# Fitting a minibinder to a bacterial DUF1579 protein

A tyrosine sits on a strand near the end of our target, a bacterial DUF1579 domain-containing protein, offering both a ring to pack against and a hydroxyl for hydrogen bonding. Our starting partner for it is a 71-residue minibinder.

Target: MKKLITLIIIASSSLIFNSQASLGERIEQDGIGWIIGSWSVERDGNKLEISYKWAVKDHIISSHLKMPGVEGFSVIGINPKSGDVEQSGFNSRGSKITGKWGPKGDMPMLKYTSINDADETQTAAVAFRKVDEKTIEVQIFSADDSGKVGDSADYTFEMTKVKE

Starting binder: SAITARALVILLLNFFGFFLPDDLDDDDEDFQSAVDEDDDELSPDGADKVFDRILRFFARRAKREKKKKKR

That tyrosine, Y155, meets binder helices 1 and 3. Nearby are the target's nonpolar I140, F157 and M67 and its charged R43, R93 and D154.

All structures and binding effects here are computed, and none has been tested experimentally. Each variant is compared with the baseline, the best design so far. Changes are always in the binder, and the residues they contact are the target's.

## Variant 1

Problem: L11 in helix 1 packs against I140, F141 and D154, while D48 in helix 3 hydrogen-bonds to Y155. Is L11M + D48L worth synthesizing for tighter binding?

Solution: No, predicted binding is far worse. M11 loses F141, and the new leucine rests against R43 but cannot hydrogen-bond to Y155. Either loss could matter.

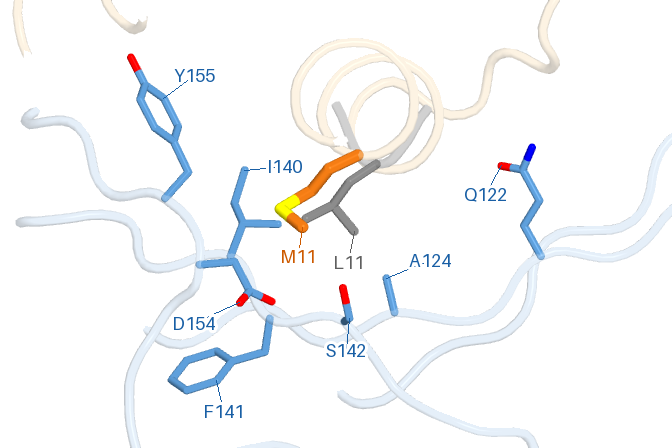
L11M near I140, F141 and D154, with the old side chain gray, the new one orange and target residues blue. The close-ups each come from a single predicted structure, whose polar contacts are dashed; some don't hold up in repeat predictions, and the text doesn't count them.

## Variant 2

Problem: N14 hydrogen-bonds to S114, loop residue G17 bonds through its backbone to N91 and S95, and F51 in helix 3 contacts R43, Y155 and F157. Does N14G + G17Q + F51Y compromise binding?

Solution: Yes, severely, according to the prediction. No reliable bound arrangement emerges, so contacts cannot identify a culprit.

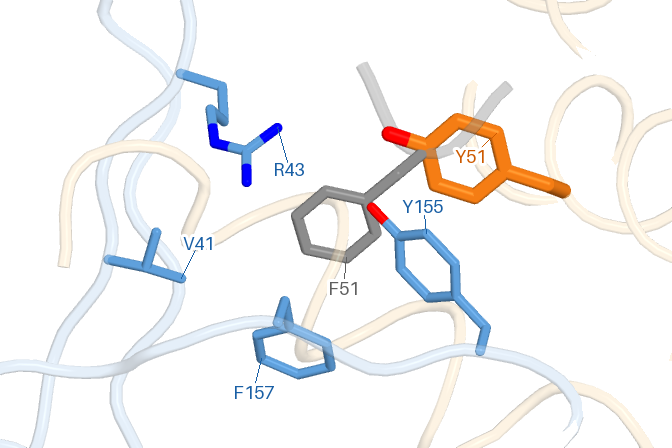
F51Y near R43, Y155 and F157, overlaid on the baseline pose.

## Variant 3

Problem: Besides F51's packing, the baseline has R56 salt-bridged to D44 and A62 grazing P68 and G69. How would affinity compare with F51D + R56Y + A62P?

Solution: Predicted affinity is much lower, and the binder's placement is uncertain. Putting a charge where a ring meets two target aromatics is one plausible cost.

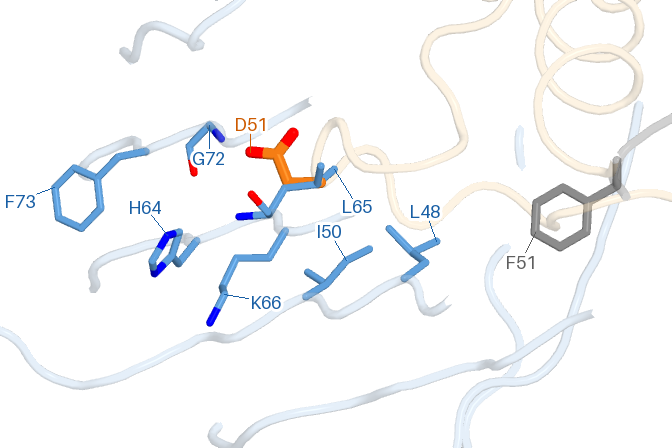
F51D overlaid on the baseline pose, with target L48, I50 and L65.

## Variant 4

Problem: A47 in helix 3 touches Y155, and loop residue E65 pairs with R93. Is A47W + E65P worth making?

Solution: No, it probably binds much worse. W47 still meets only Y155, and P65 has no lasting contact. Tryptophan's bulk or proline's rigidity may be responsible.

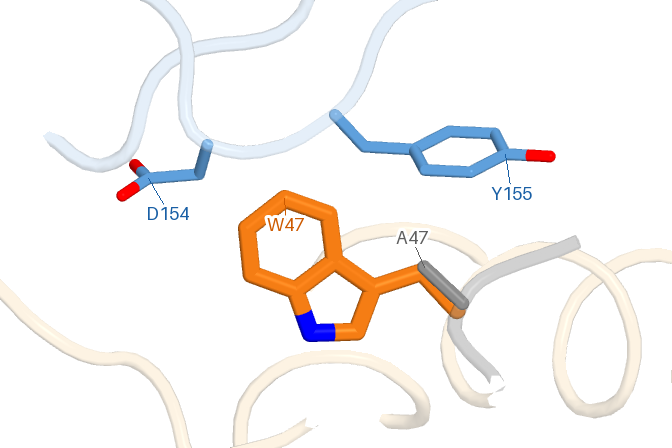
A47W beside D154 and Y155.

## Variant 5

Problem: R56 and E65 form salt bridges with D44 and R93, and F58 in helix 3 covers M67 and V70. Does R56V + F58L + E65W compromise binding?

Solution: No, predicted binding is about unchanged. V56 and L58 only brush the target, but W65 lies against G69 and R93, and binder D23 now pairs with R93. These gains may offset the losses.

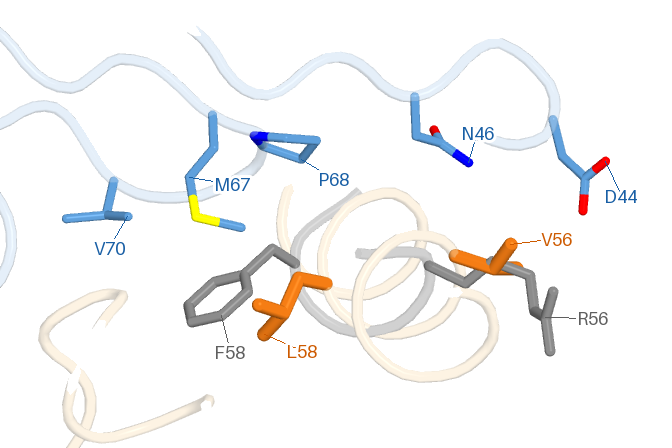
F58L and R56V near D44, N46, M67 and V70.

## Variant 6

Problem: L12 and F51 both contact Y155, and D52 salt-bridges to R43. Imagine L12W + F51D + D52Y: how would its affinity compare?

Solution: It is predicted to be far lower, with no dependable docking. Aspartate at 51 is again a suspect, though never tested alone.

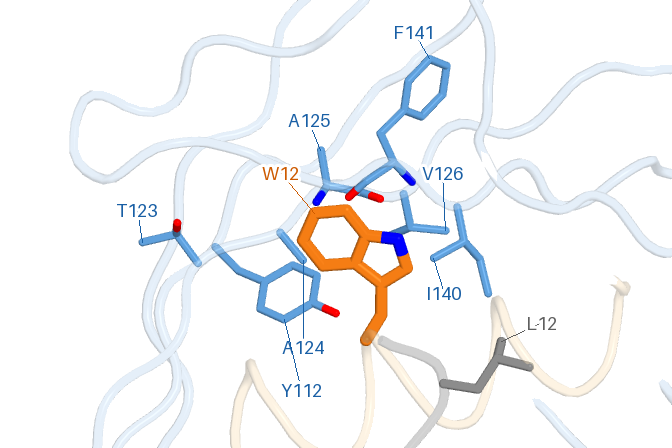
L12W overlaid on the baseline pose, near Y112, V126 and I140.

## Variant 7

Problem: L8 in helix 1 touches Y155, while loop residue F19 spreads over S114 to N116 and E120 to Q122. Is L8Y + F19S worth synthesizing?

Solution: No, modelled binding is much weaker. Y8 adds a hydrogen bond to D154's backbone, but S19 retains only N116, and binder L11 loses F141. The new bond apparently cannot compensate.

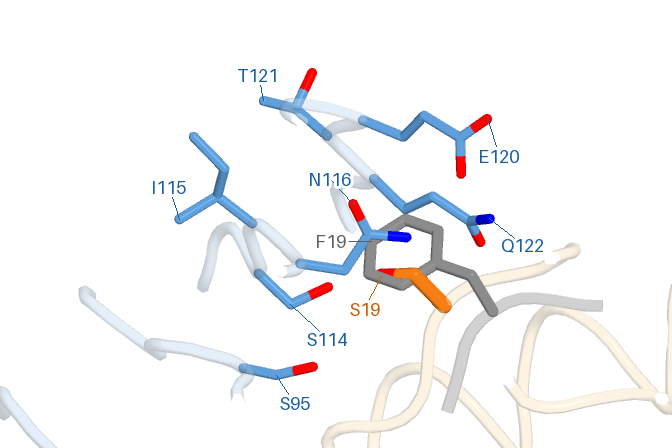
F19S near S114, N116 and Q122.

## Variant 8

Problem: L12 leans on Y155, and L55 in helix 3 on R43. Does L12A + L55K compromise binding?

Solution: Yes, the predicted loss is large, and no convincing complex forms. Alanine offers less packing surface, and lysine may be repelled by R43.

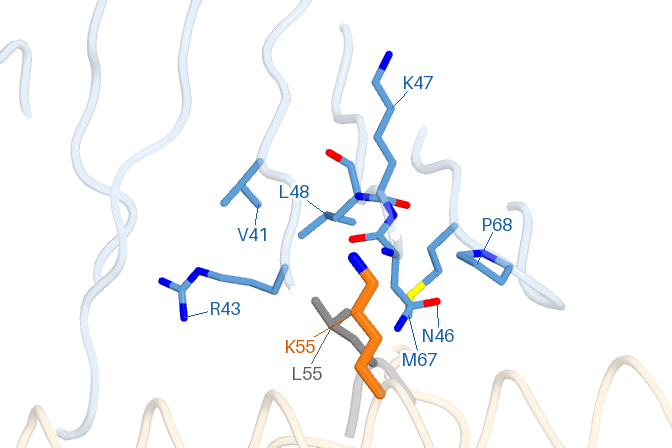
L55K overlaid on the baseline pose, near R43, N46 and M67.

## Variant 9

Problem: F19 covers the patch around N116, and F51 meets R43, Y155 and F157. What happens to affinity with F19I + F51Y?

Solution: It drops sharply in the prediction, leaving the binding mode unresolved. Both variants containing Y51 fare badly, so even an added hydroxyl may be unwelcome there.

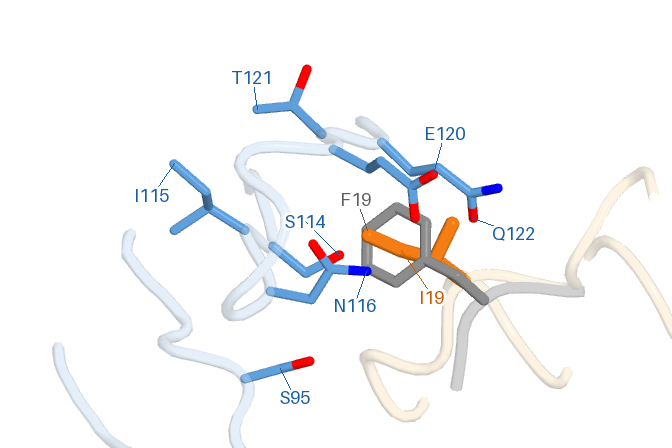
F19I near S114, N116 and Q122.

## Variant 10

Problem: G17 bonds to N91 and S95, A62 skims P68 and G69, and E65 pairs with R93. Is G17D + A62L + E65W worth making?

Solution: No, expect far weaker binding, with no trustworthy pose. W65 was tolerated in variant 5, which casts suspicion on the other changes. Position 17, just after helix 1, may need glycine's backbone freedom.

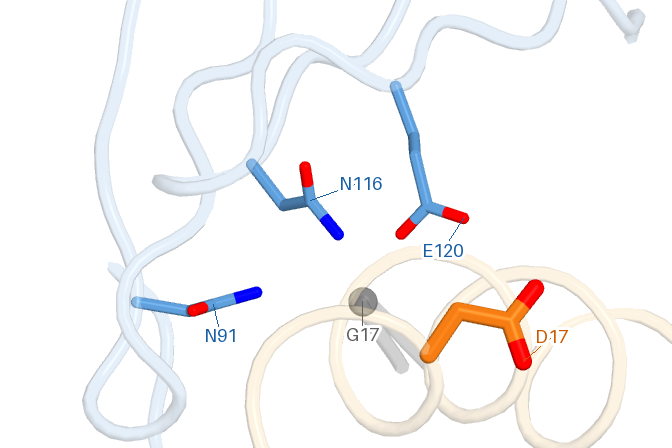
G17D overlaid on the baseline pose, near N91, N116 and E120.

## Variant 11

Problem: F15 in helix 1 nestles against I50, V126 and I140, R56 pairs with D44, and F58 covers M67 and V70. Does F15I + R56Y + F58Y compromise binding?

Solution: Yes, predicted binding is weaker. Y58 keeps both partners, but Y56 loses the salt bridge and I15 reaches only I140. Isoleucine may be too short for this hydrophobic patch.

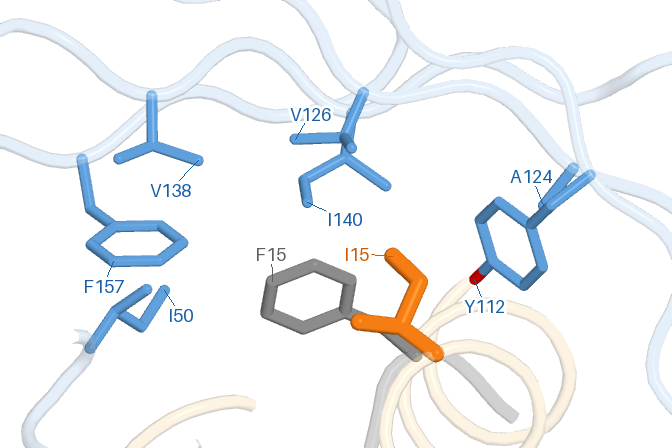
F15I near I50, V126 and I140.

## Variant 12

Problem: A47 touches Y155, and F58 contacts M67 and V70. How would the affinity of A47K + F58I compare?

Solution: Predicted affinity is higher, and this becomes the baseline. K47 keeps Y155 and hydrogen-bonds to D154's backbone. I58 holds M67, while binder F18 picks up V70. Lysine's long chain and polar tip seem well suited here, though either change could supply the gain.

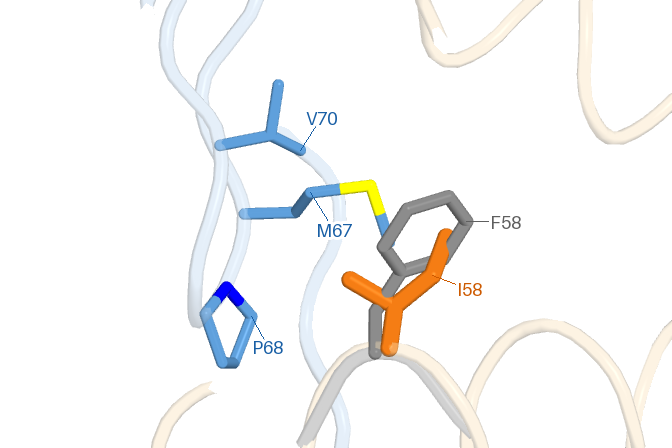
F58I beside M67, P68 and V70.

## Variant 13

Problem: Binder K47 now engages D154 and Y155, and I58 rests on M67. Is K47I + I58H worth synthesizing?

Solution: No, it probably binds far worse, and its position on the target is unclear. Isoleucine cannot make lysine's hydrogen bond, and histidine may be too polar for M67.

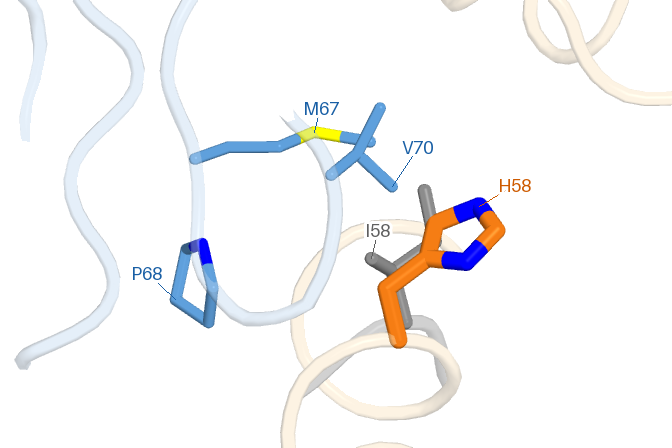
I58H beside M67, P68 and V70.

## Variant 14

Problem: In helix 1, L11 contacts I140, F141 and D154, N14 engages S114 and Q122, and F15 meets I50, V126 and I140. Does L11K + N14S + F15D compromise binding?

Solution: Yes, heavily, in the model. K11 salt-bridges to D154 and D15 hydrogen-bonds to Y112, but the S114 bond, the F141 contact and F15's packing disappear. Polar links seem a poor substitute for nonpolar contact here.

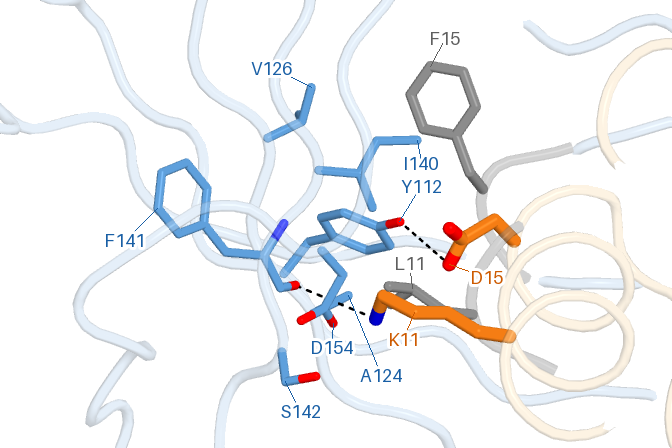
L11K and F15D near Y112, V126, I140 and D154.

## Variant 15

Problem: F15 occupies its hydrophobic patch, F19 lies across S114 to N116 and E120 to Q122, and E65 pairs with R93. How would F15R + F19L + E65Y compare?

Solution: Predicted affinity is lower. R15 contacts Y112 instead, while L19 and Y65 merely graze N116 and R93. Vacating the hydrophobic patch is again a likely cost.

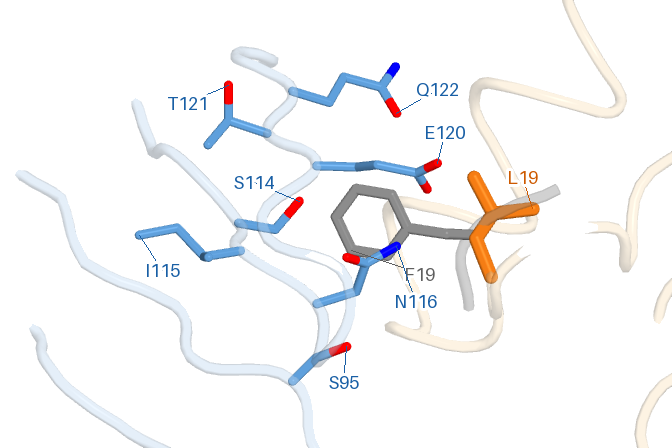
F19L near S114, N116 and Q122.

## Variant 16

Problem: F19 packs broadly around N116, L55 touches R43, and R61 sits near the similarly charged R93. Is F19D + L55M + R61N worth making?

Solution: Yes, predicted binding improves, giving a new baseline that also retains A47K + F58I. D19 trades its packing for a salt bridge with R93, which binder E65 releases. N61 removes a positive charge nearby, and M55 reaches R43, N46 and M67.

Better charge matching around R93 may explain why this variant tolerates losing F19 when those with serine, isoleucine or leucine fare worse. No single change can be credited.

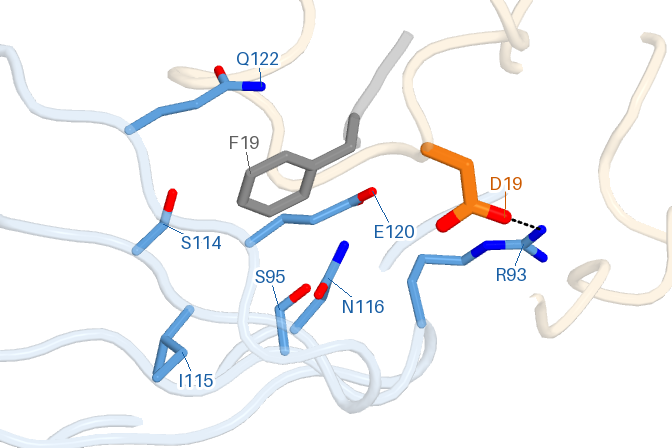
F19D near R93, S114 and N116.

## Variant 17

Problem: V9 has no persistent target contact, L12 now just brushes I140 and Y155, and N14 bonds to S114 while touching Y112 and Q122. Does V9A + L12I + N14F compromise binding?

Solution: Yes, predicted binding falls, so the baseline stands. A9 and I12 make no stable contact, F14 keeps only Q122, and binder D19 leaves R93 for N116. The lost polar links may explain the decline.

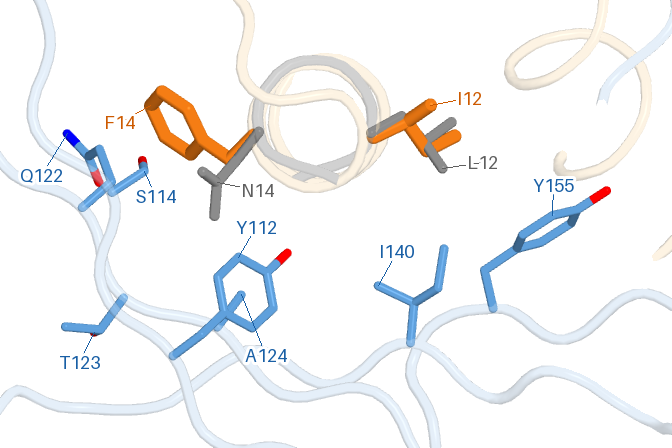
N14F and L12I near Y112, S114, Q122 and Y155.

## What this target wants

The best design comes from variant 16 and carries F19D + A47K + L55M + F58I + R61N. Its modelled interface is confident, and it is predicted to bind far better than the starting design.

Final binder: SAITARALVILLLNFFGFDLPDDLDDDDEDFQSAVDEDDDELSPDGKDKVFDRIMRFIARNAKREKKKKKR

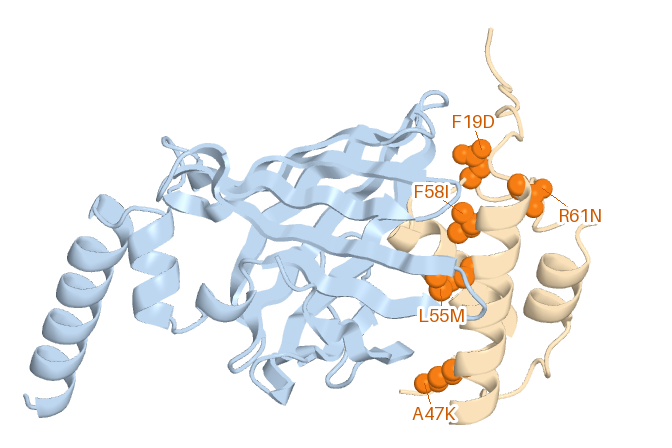
The final complex, with the target pale blue, the binder pale orange and changed side chains as orange spheres.

Since every variant combines changes, preferences at single positions remain inferences. The predictions favor a nonpolar core, with binder F15 against V126, V138, I140 and F157, and F51 against R43, Y155 and F157. Leucines at 8 and 11 support it, while M55 and I58 cover target M67.

Around that core, they favor specific polar partners: binder N14 for S114, K47 for D154's backbone, D48 for Y155 and D52 for R43. Near target R93, they favor aspartate at 19 together with a neutral residue at 61.

They argue against replacing G17, shortening or charging position 15, adding polarity at 51, or giving up core packing to gain one more hydrogen bond.